# Substitutions in a nanobody against a Rhizobium three-helix domain

The target is a YiiM-like 3-alpha helix domain-containing protein from Rhizobium, and the sequence used here may be just one domain of it.

Target sequence: MTTLEELIDRTRLDLADESLGVRRSWEDMFRYTLKHYPKETPLDDFDVKLLEARFRASNMNPPVVDGYAKRWRDLLQRSTGV

Starting nanobody (VHH, 119 residues): QVQLAETGGGLVQPGGARTLSCAASESIFSFDSMGWYRQAPGKPRELVAEIDSSGYTLYGDSLKGRFTISRDNAANTVNLQMNNLAPEDTALYYCNARNLGGDDIDDYWGQGTQVTVSS

A model of the two together, with the target as the first chain:
Amino acid sequence: MTTLEELIDRTRLDLADESLGVRRSWEDMFRYTLKHYPKETPLDDFDVKLLEARFRASNMNPPVVDGYAKRWRDLLQRSTGV
Amino acid sequence: QVQLAETGGGLVQPGGARTLSCAASESIFSFDSMGWYRQAPGKPRELVAEIDSSGYTLYGDSLKGRFTISRDNAANTVNLQMNNLAPEDTALYYCNARNLGGDDIDDYWGQGTQVTVSS
Repeated sequence: MTTLEELIDRTRLDLADESLGVRRSWEDMFRYTLKHYPKETPLDDFDVKLLEARFRASNMNPPVVDGYAKRWRDLLQRSTGV
Repeated sequence: QVQLAETGGGLVQPGGARTLSCAASESIFSFDSMGWYRQAPGKPRELVAEIDSSGYTLYGDSLKGRFTISRDNAANTVNLQMNNLAPEDTALYYCNARNLGGDDIDDYWGQGTQVTVSS
């Protein structure tokens, strides 16, 4: 997995058995993220701290920012393995 | 002012098929997503299908395999192909478009088109 798009696509497969509400919640996170990072962004260049700052600057609700940041950090930890 | 207009509703026999179309007053790609909801009498409105600007689709859990959402770029419409219709599919079907703002989500709705599946 080398790009943001590949991580998103993998996550969609992992969520395939979740409820529609859960899957839509994750899709909203992806859509918000893609406003700030192109889908082709290499994962090494995907900066969750910068993303959080961008979300706050757009007036996103702080608990939502924190939740999205946690989801991204968990995904990145799993995608890098070790 | 965003305007959404649904067409294609009407009376259908069980087992039949129907395509709903939603025309938008601006480019369908200017929204973060577009979709179809339905509401039967006495029931809450439910998401039927959604398609985002990248072409990724979501379907309601009970609709798997029978309904297909798609875009027609030339017509600037989002379409819902409904197959093998049953009386429980009888509902008012609404087109929706969503823009994800910073601290809120903007939803735009059509007036709805009735689909009635006769017993």

The site is a largely helical, highly charged surface, where the target's R12, R23, R24, R31 and K35 mingle with E27, D28, L20, Y32 and L34, near the S58–N61 stretch. Numbering is sequential along each chain and follows no antibody scheme.

All structures and binding effects were computed, and none was measured. Each variant was built on the best design so far, called the reference, and compared with it.

## 1. Y56S

With Y56S installed, the nanobody was predicted to be a far inferior binder. In CDR2, Y56 had lain against the target's R12 and E27, and with serine the complex could not be modelled reliably. A small side chain probably leaves that surface uncovered.

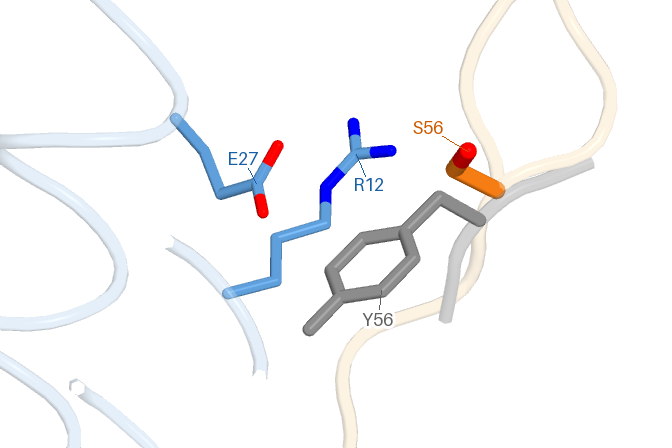
Y56S beside the target's R12 and E27, with the old side chain gray, the new one orange and target residues blue. These views use one predicted model apiece and draw its polar contacts as dashes; the text goes by what most predictions agree on, which may be fewer bonds.

## 2. D32K/D52Y/Y56W/G102Q

Set against the reference, D32K/D52Y/Y56W/G102Q was much weaker in predicted binding, and its pose was uncertain. It removed salt bridges from CDR1's D32 to the target's K35 and from CDR2's D52 to R12 and R31, while enlarging the ring at 56 and CDR3's G102. Losing acids opposite basic residues is a plausible cause, but the substitutions cannot be separated.

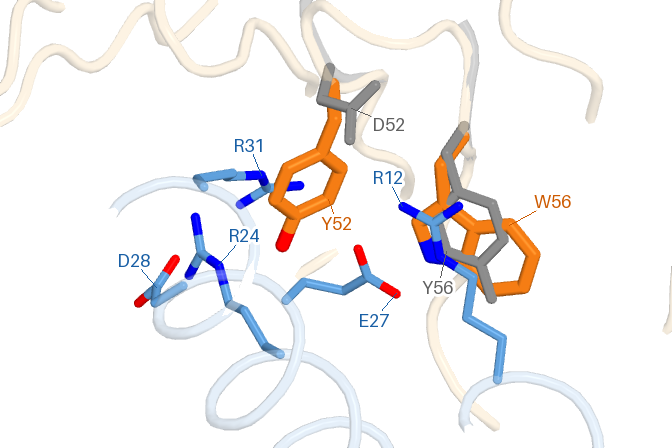
Y56W and D52Y overlaid on the earlier pose, with the target's R12, R24, E27, D28 and R31.

## 3. G102T

For G102T, the prediction was a loss of affinity. This CDR3 glycine had only grazed the target's Y32, S58, N59 and M60, and the variant gave no dependable pose. A β-branched residue may restrict a bend that glycine makes easily.

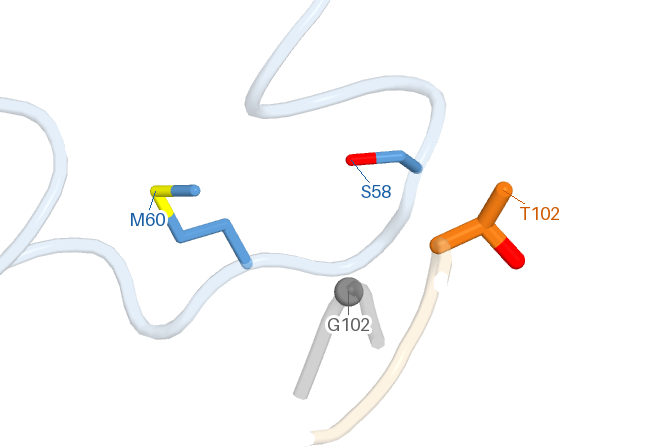
G102T with the target's S58 and M60.

## 4. R98Y

Swapping in R98Y gave a far weaker predicted binder, with no clear placement on the target. R98 in CDR3 had sat close to the like charges of the target's R24 and R31, but it also packed against R24 and formed a salt bridge with D28. Those interactions apparently outweighed any repulsion, or the ring did not fit.

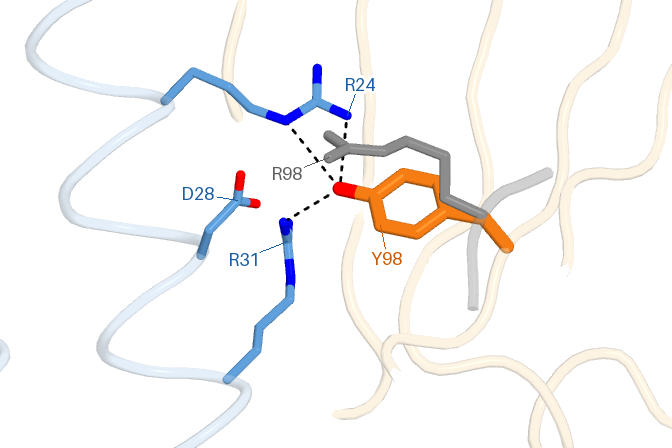
R98Y among the target's R24, D28 and R31.

## 5. L58E/R98Q/G102S/D103L

With L58E/R98Q/G102S/D103L in place, modelled binding was far poorer and the pose unresolved. The nanobody's L58, in CDR2, had nestled among the target's L20, R23, R24 and E27, where glutamate would bring charge to a packing site. In CDR3, R98Q gave up the salt bridge to D28, while the other substitutions altered light contacts around N59. No single one can be blamed.

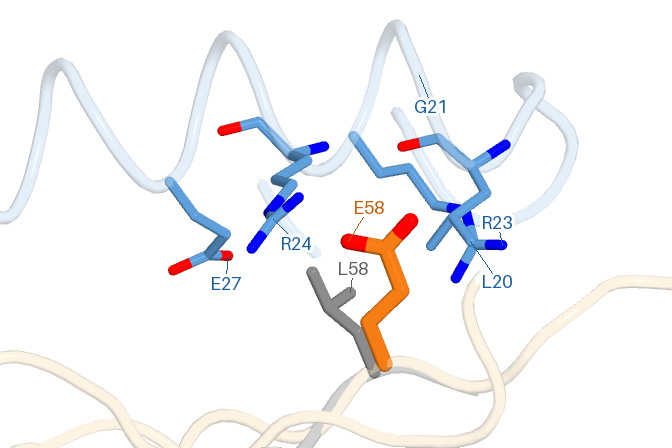
L58E overlaid on the earlier pose, with the target's L20, G21, R23, R24 and E27.

## 6. D32G

Compared with the reference, D32G was computed to bind far less well, and no convincing complex emerged. Glycine cannot make the salt bridge from CDR1 to the target's K35. That pairing probably matters, although a more flexible loop could also have contributed.

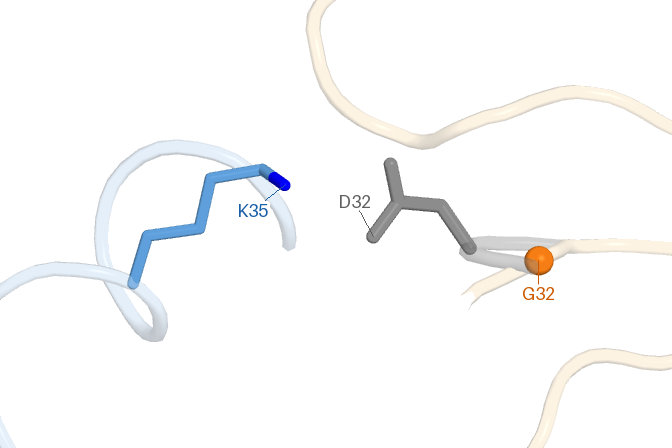
D32G overlaid on the earlier pose, opposite the target's K35.

## 7. L58Y

The predicted outcome of L58Y was a large loss of affinity. Tyrosine could not be positioned with any certainty where CDR2's leucine had packed against the target's L20, R23, R24 and E27. The ring may be too long and rigid for the space.

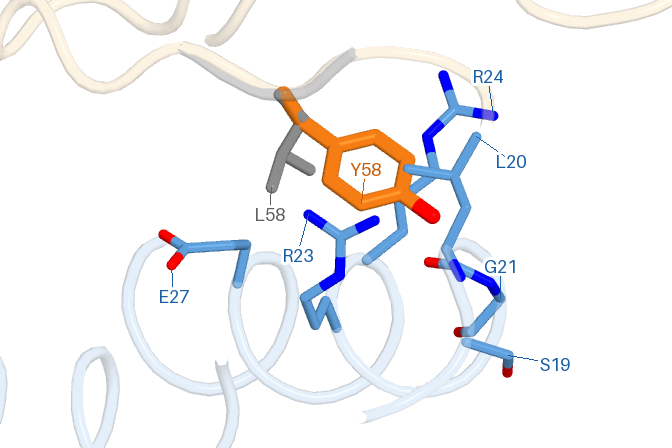
L58Y overlaid on the earlier pose, with the target's S19, L20, G21, R23, R24 and E27.

## 8. L58K

Putting in L58K left a much weaker predicted binder, again without a reliable pose. Lysine might pair with the target's E27, but it would also bring positive charge near R23 and R24. Together with tyrosine, it suggests that this position prefers a compact, nonpolar side chain.

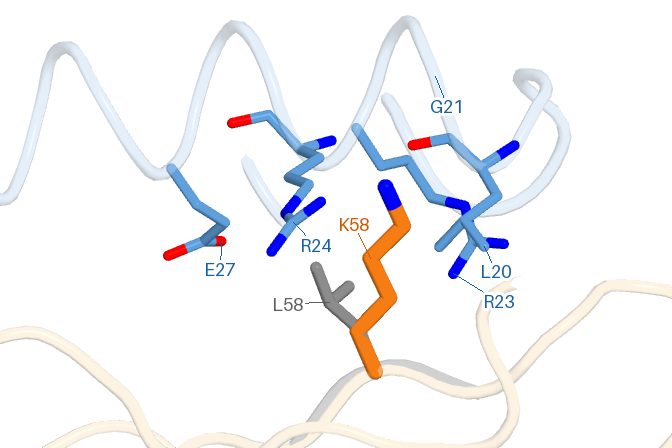
L58K overlaid on the earlier pose, with the target's L20, G21, R23, R24 and E27.

## 9. L58H/R98K/L100I/D103N

Carrying L58H/R98K/L100I/D103N, the nanobody was expected to be a far inferior binder, and its orientation was undetermined. The CDR3 substitutions were conservative, but touched R98's salt bridge to the target's D28, L100's packing on D28, R31 and Y32, and D103's contact with N59. Histidine at 58 is a suspect given the earlier variants, though it was not isolated.

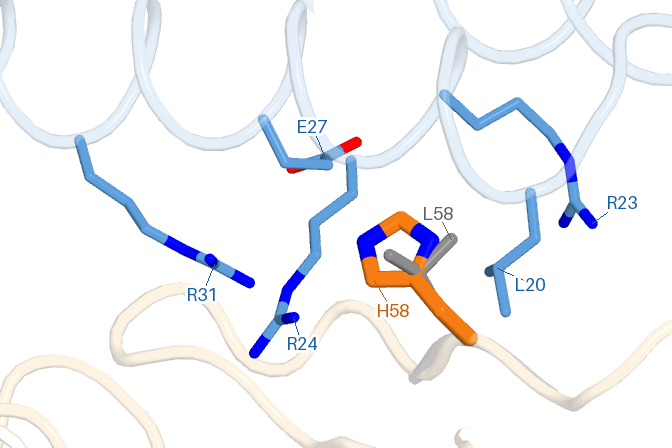
L58H overlaid on the earlier pose, with the target's L20, R23, R24, E27 and R31.

## 10. Y56F

Against the reference, Y56F showed superior predicted binding and became the new reference. Phenylalanine kept CDR2's packing on the target's R12 and E27, and nearby D52 gained packing against R31. Read alongside Y56S, this suggests that the ring was the useful part, and that its hydroxyl was dispensable or awkward to bury.

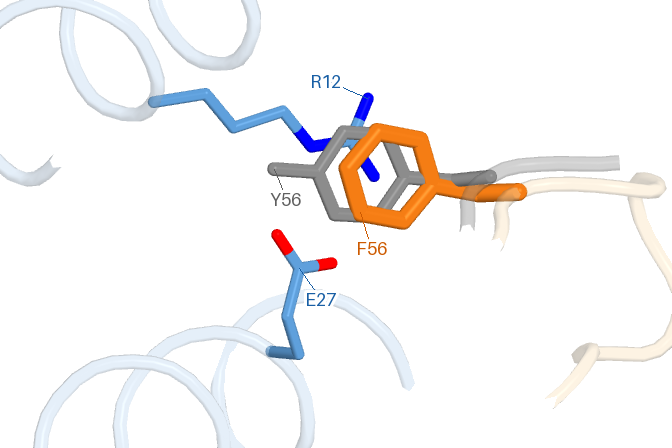
Y56F against the target's R12 and E27.

## 11. D103P

For D103P, essentially no change in affinity was predicted, and the reference stayed as it was. Proline rested on the target's N59 just as aspartate had, so this CDR3 contact did not seem to need a charge.

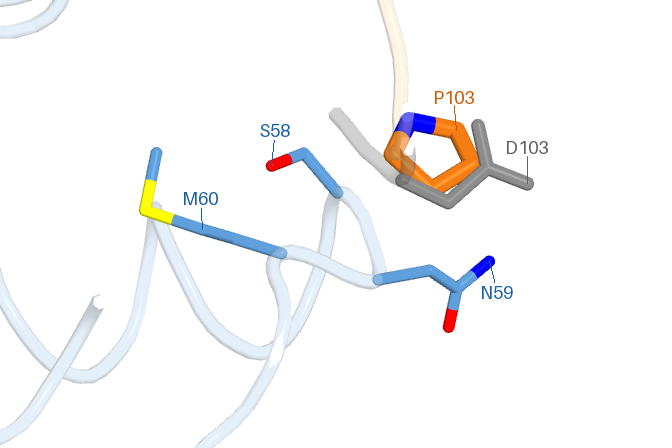
D103P with the target's S58, N59 and M60.

## 12. F29A/N99T/L100P/G101N

Introducing F29A/N99T/L100P/G101N produced a far weaker predicted binder with no trustworthy pose. F29 in CDR1 and N99 in CDR3 had made no steady contact, but L100 had packed on the target's D28, R31 and Y32, and G101's backbone had hydrogen-bonded to Y32. Proline may have distorted this segment, though any of the substitutions could have reshaped a loop.

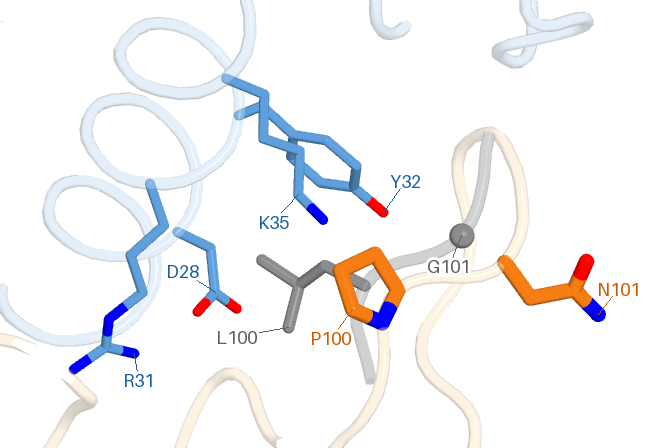
L100P and G101N overlaid on the earlier pose, with the target's D28, R31, Y32 and K35.

## 13. G102Q

With G102Q alone, the nanobody was an inferior binder in the prediction. Glutamine packed against the target's S58, whereas glycine had only brushed S58, N59 and M60, so added contact did not mean improvement. As with threonine, the cost may lie in the conformation of CDR3.

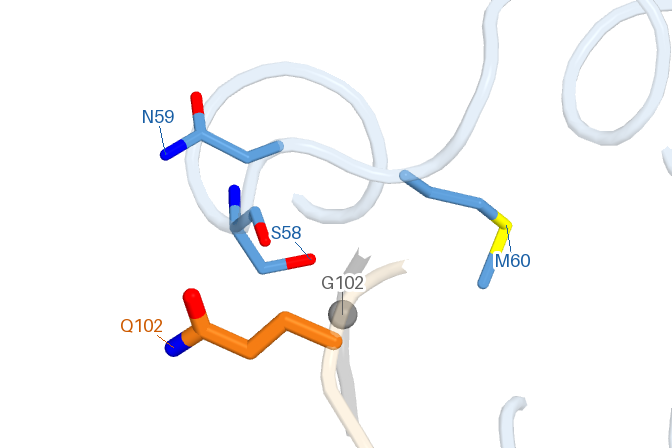
G102Q with the target's S58, N59 and M60.

## 14. S54R/G101T/D103P/D104G

Set beside the reference, S54R/G101T/D103P/D104G was far superior in computed binding, and all its substitutions were carried forward. In CDR2, S54 had made no lasting contact, but arginine reached the target's L34, packing on it and hydrogen-bonding to its backbone. In CDR3, T101 kept the backbone hydrogen bond to Y32, and P103 stayed on N59. G104 formed its own backbone hydrogen bond to Y32, which aspartate had only skimmed.

The new contacts at 54 and 104 are plausible contributors. However, only D103P had been tried alone, with little effect, so the credit belongs to the set.

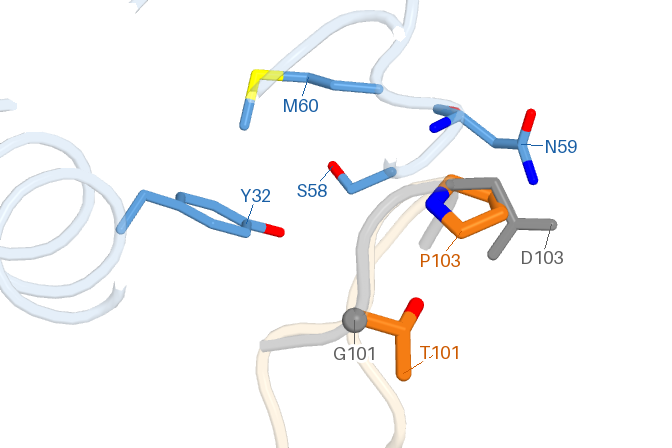
D103P and G101T with the target's Y32, S58, N59 and M60.

## 15. G104V

G104V brought a large predicted loss of affinity. Valine made no steady target contact, and the backbone hydrogen bonds from both 104 and T101 to the target's Y32 disappeared. Glycine probably lets CDR3 adopt a shape that valine disfavors.

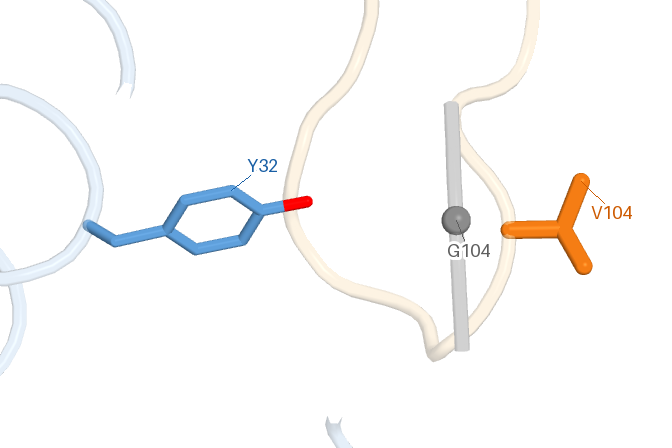
G104V near the target's Y32.

## 16. R54F

Swapping in R54F made for a weaker predicted binder. Phenylalanine in CDR2 still packed on the target's L34 but could not hydrogen-bond to its backbone. Elsewhere, framework L47 lost its packing on R24 and T101 its bond to Y32, while the backbones of L100 and G102 gained bonds to K35 and Y32, respectively. Arginine's polar tip likely helps, though these wider shifts complicate the reading.

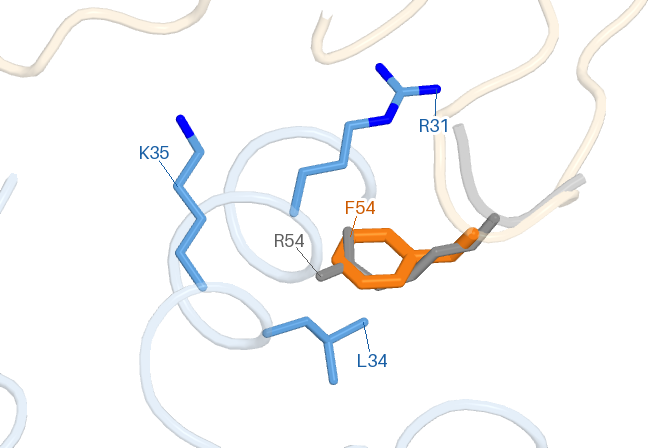
R54F with the target's R31, L34 and K35.

## 17. D107E

With D107E installed, the nanobody was predicted to be a superior binder, and the substitution was kept. Neither acid at this CDR3 position made steady contact with the target, so the contacts do not explain the gain.

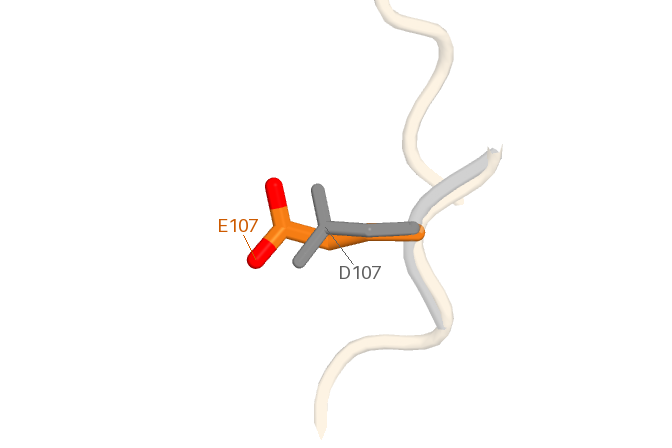
D107E, with no target residue close enough to be drawn.

## What this target wants from a binder

The best design was S54R/Y56F/G101T/D103P/D104G/D107E. It had a confidently modelled interface and was predicted to bind far better than the start.

Final sequence: QVQLAETGGGLVQPGGARTLSCAASESIFSFDSMGWYRQAPGKPRELVAEIDSRGFTLYGDSLKGRFTISRDNAANTVNLQMNNLAPEDTALYYCNARNLTGPGIDEYWGQGTQVTVSS

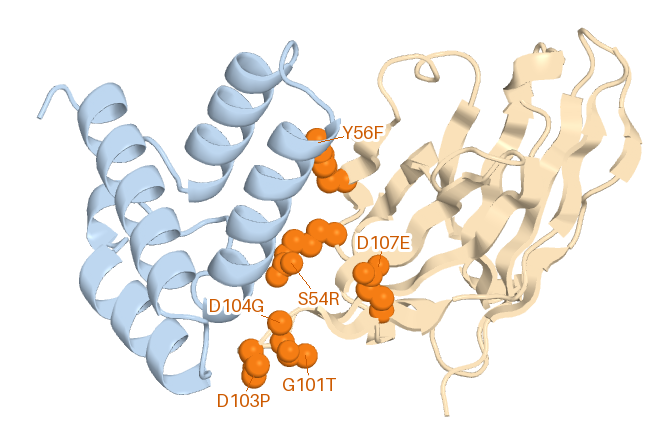
The final complex, with the target pale blue, the binder pale orange and side chains that differ from the start as orange spheres.

The predictions favor acids facing the target's basic residues: D32 to K35, E50 to R24 and R31, D52 to R31, and framework D61 to R23. Of these, only D32 was tested alone. Framework Y37 and L47, never varied, met R24 and L20, respectively.

In CDR2, the models favor phenylalanine at 56 over the target's R12 and E27, leucine at 58 among L20, R24 and E27, and arginine at 54 reaching the backbone of L34. In CDR3, they favor keeping R98 paired with the target's D28, L100 against D28, R31 and Y32, and the backbone of 101 bonded to Y32. Glycine was preferred at 102 and 104, probably for loop shape, since neither was among the final model's steady contacts. Position 103 accepted aspartate or proline, and glutamate was preferred at 107 for unexplained reasons.

The predictions argue against shrinking the ring at 56 to serine, putting charge or a ring at 58, placing aromatics at 54 or 98, removing the acid at 32, and adding bulk at 102 or 104.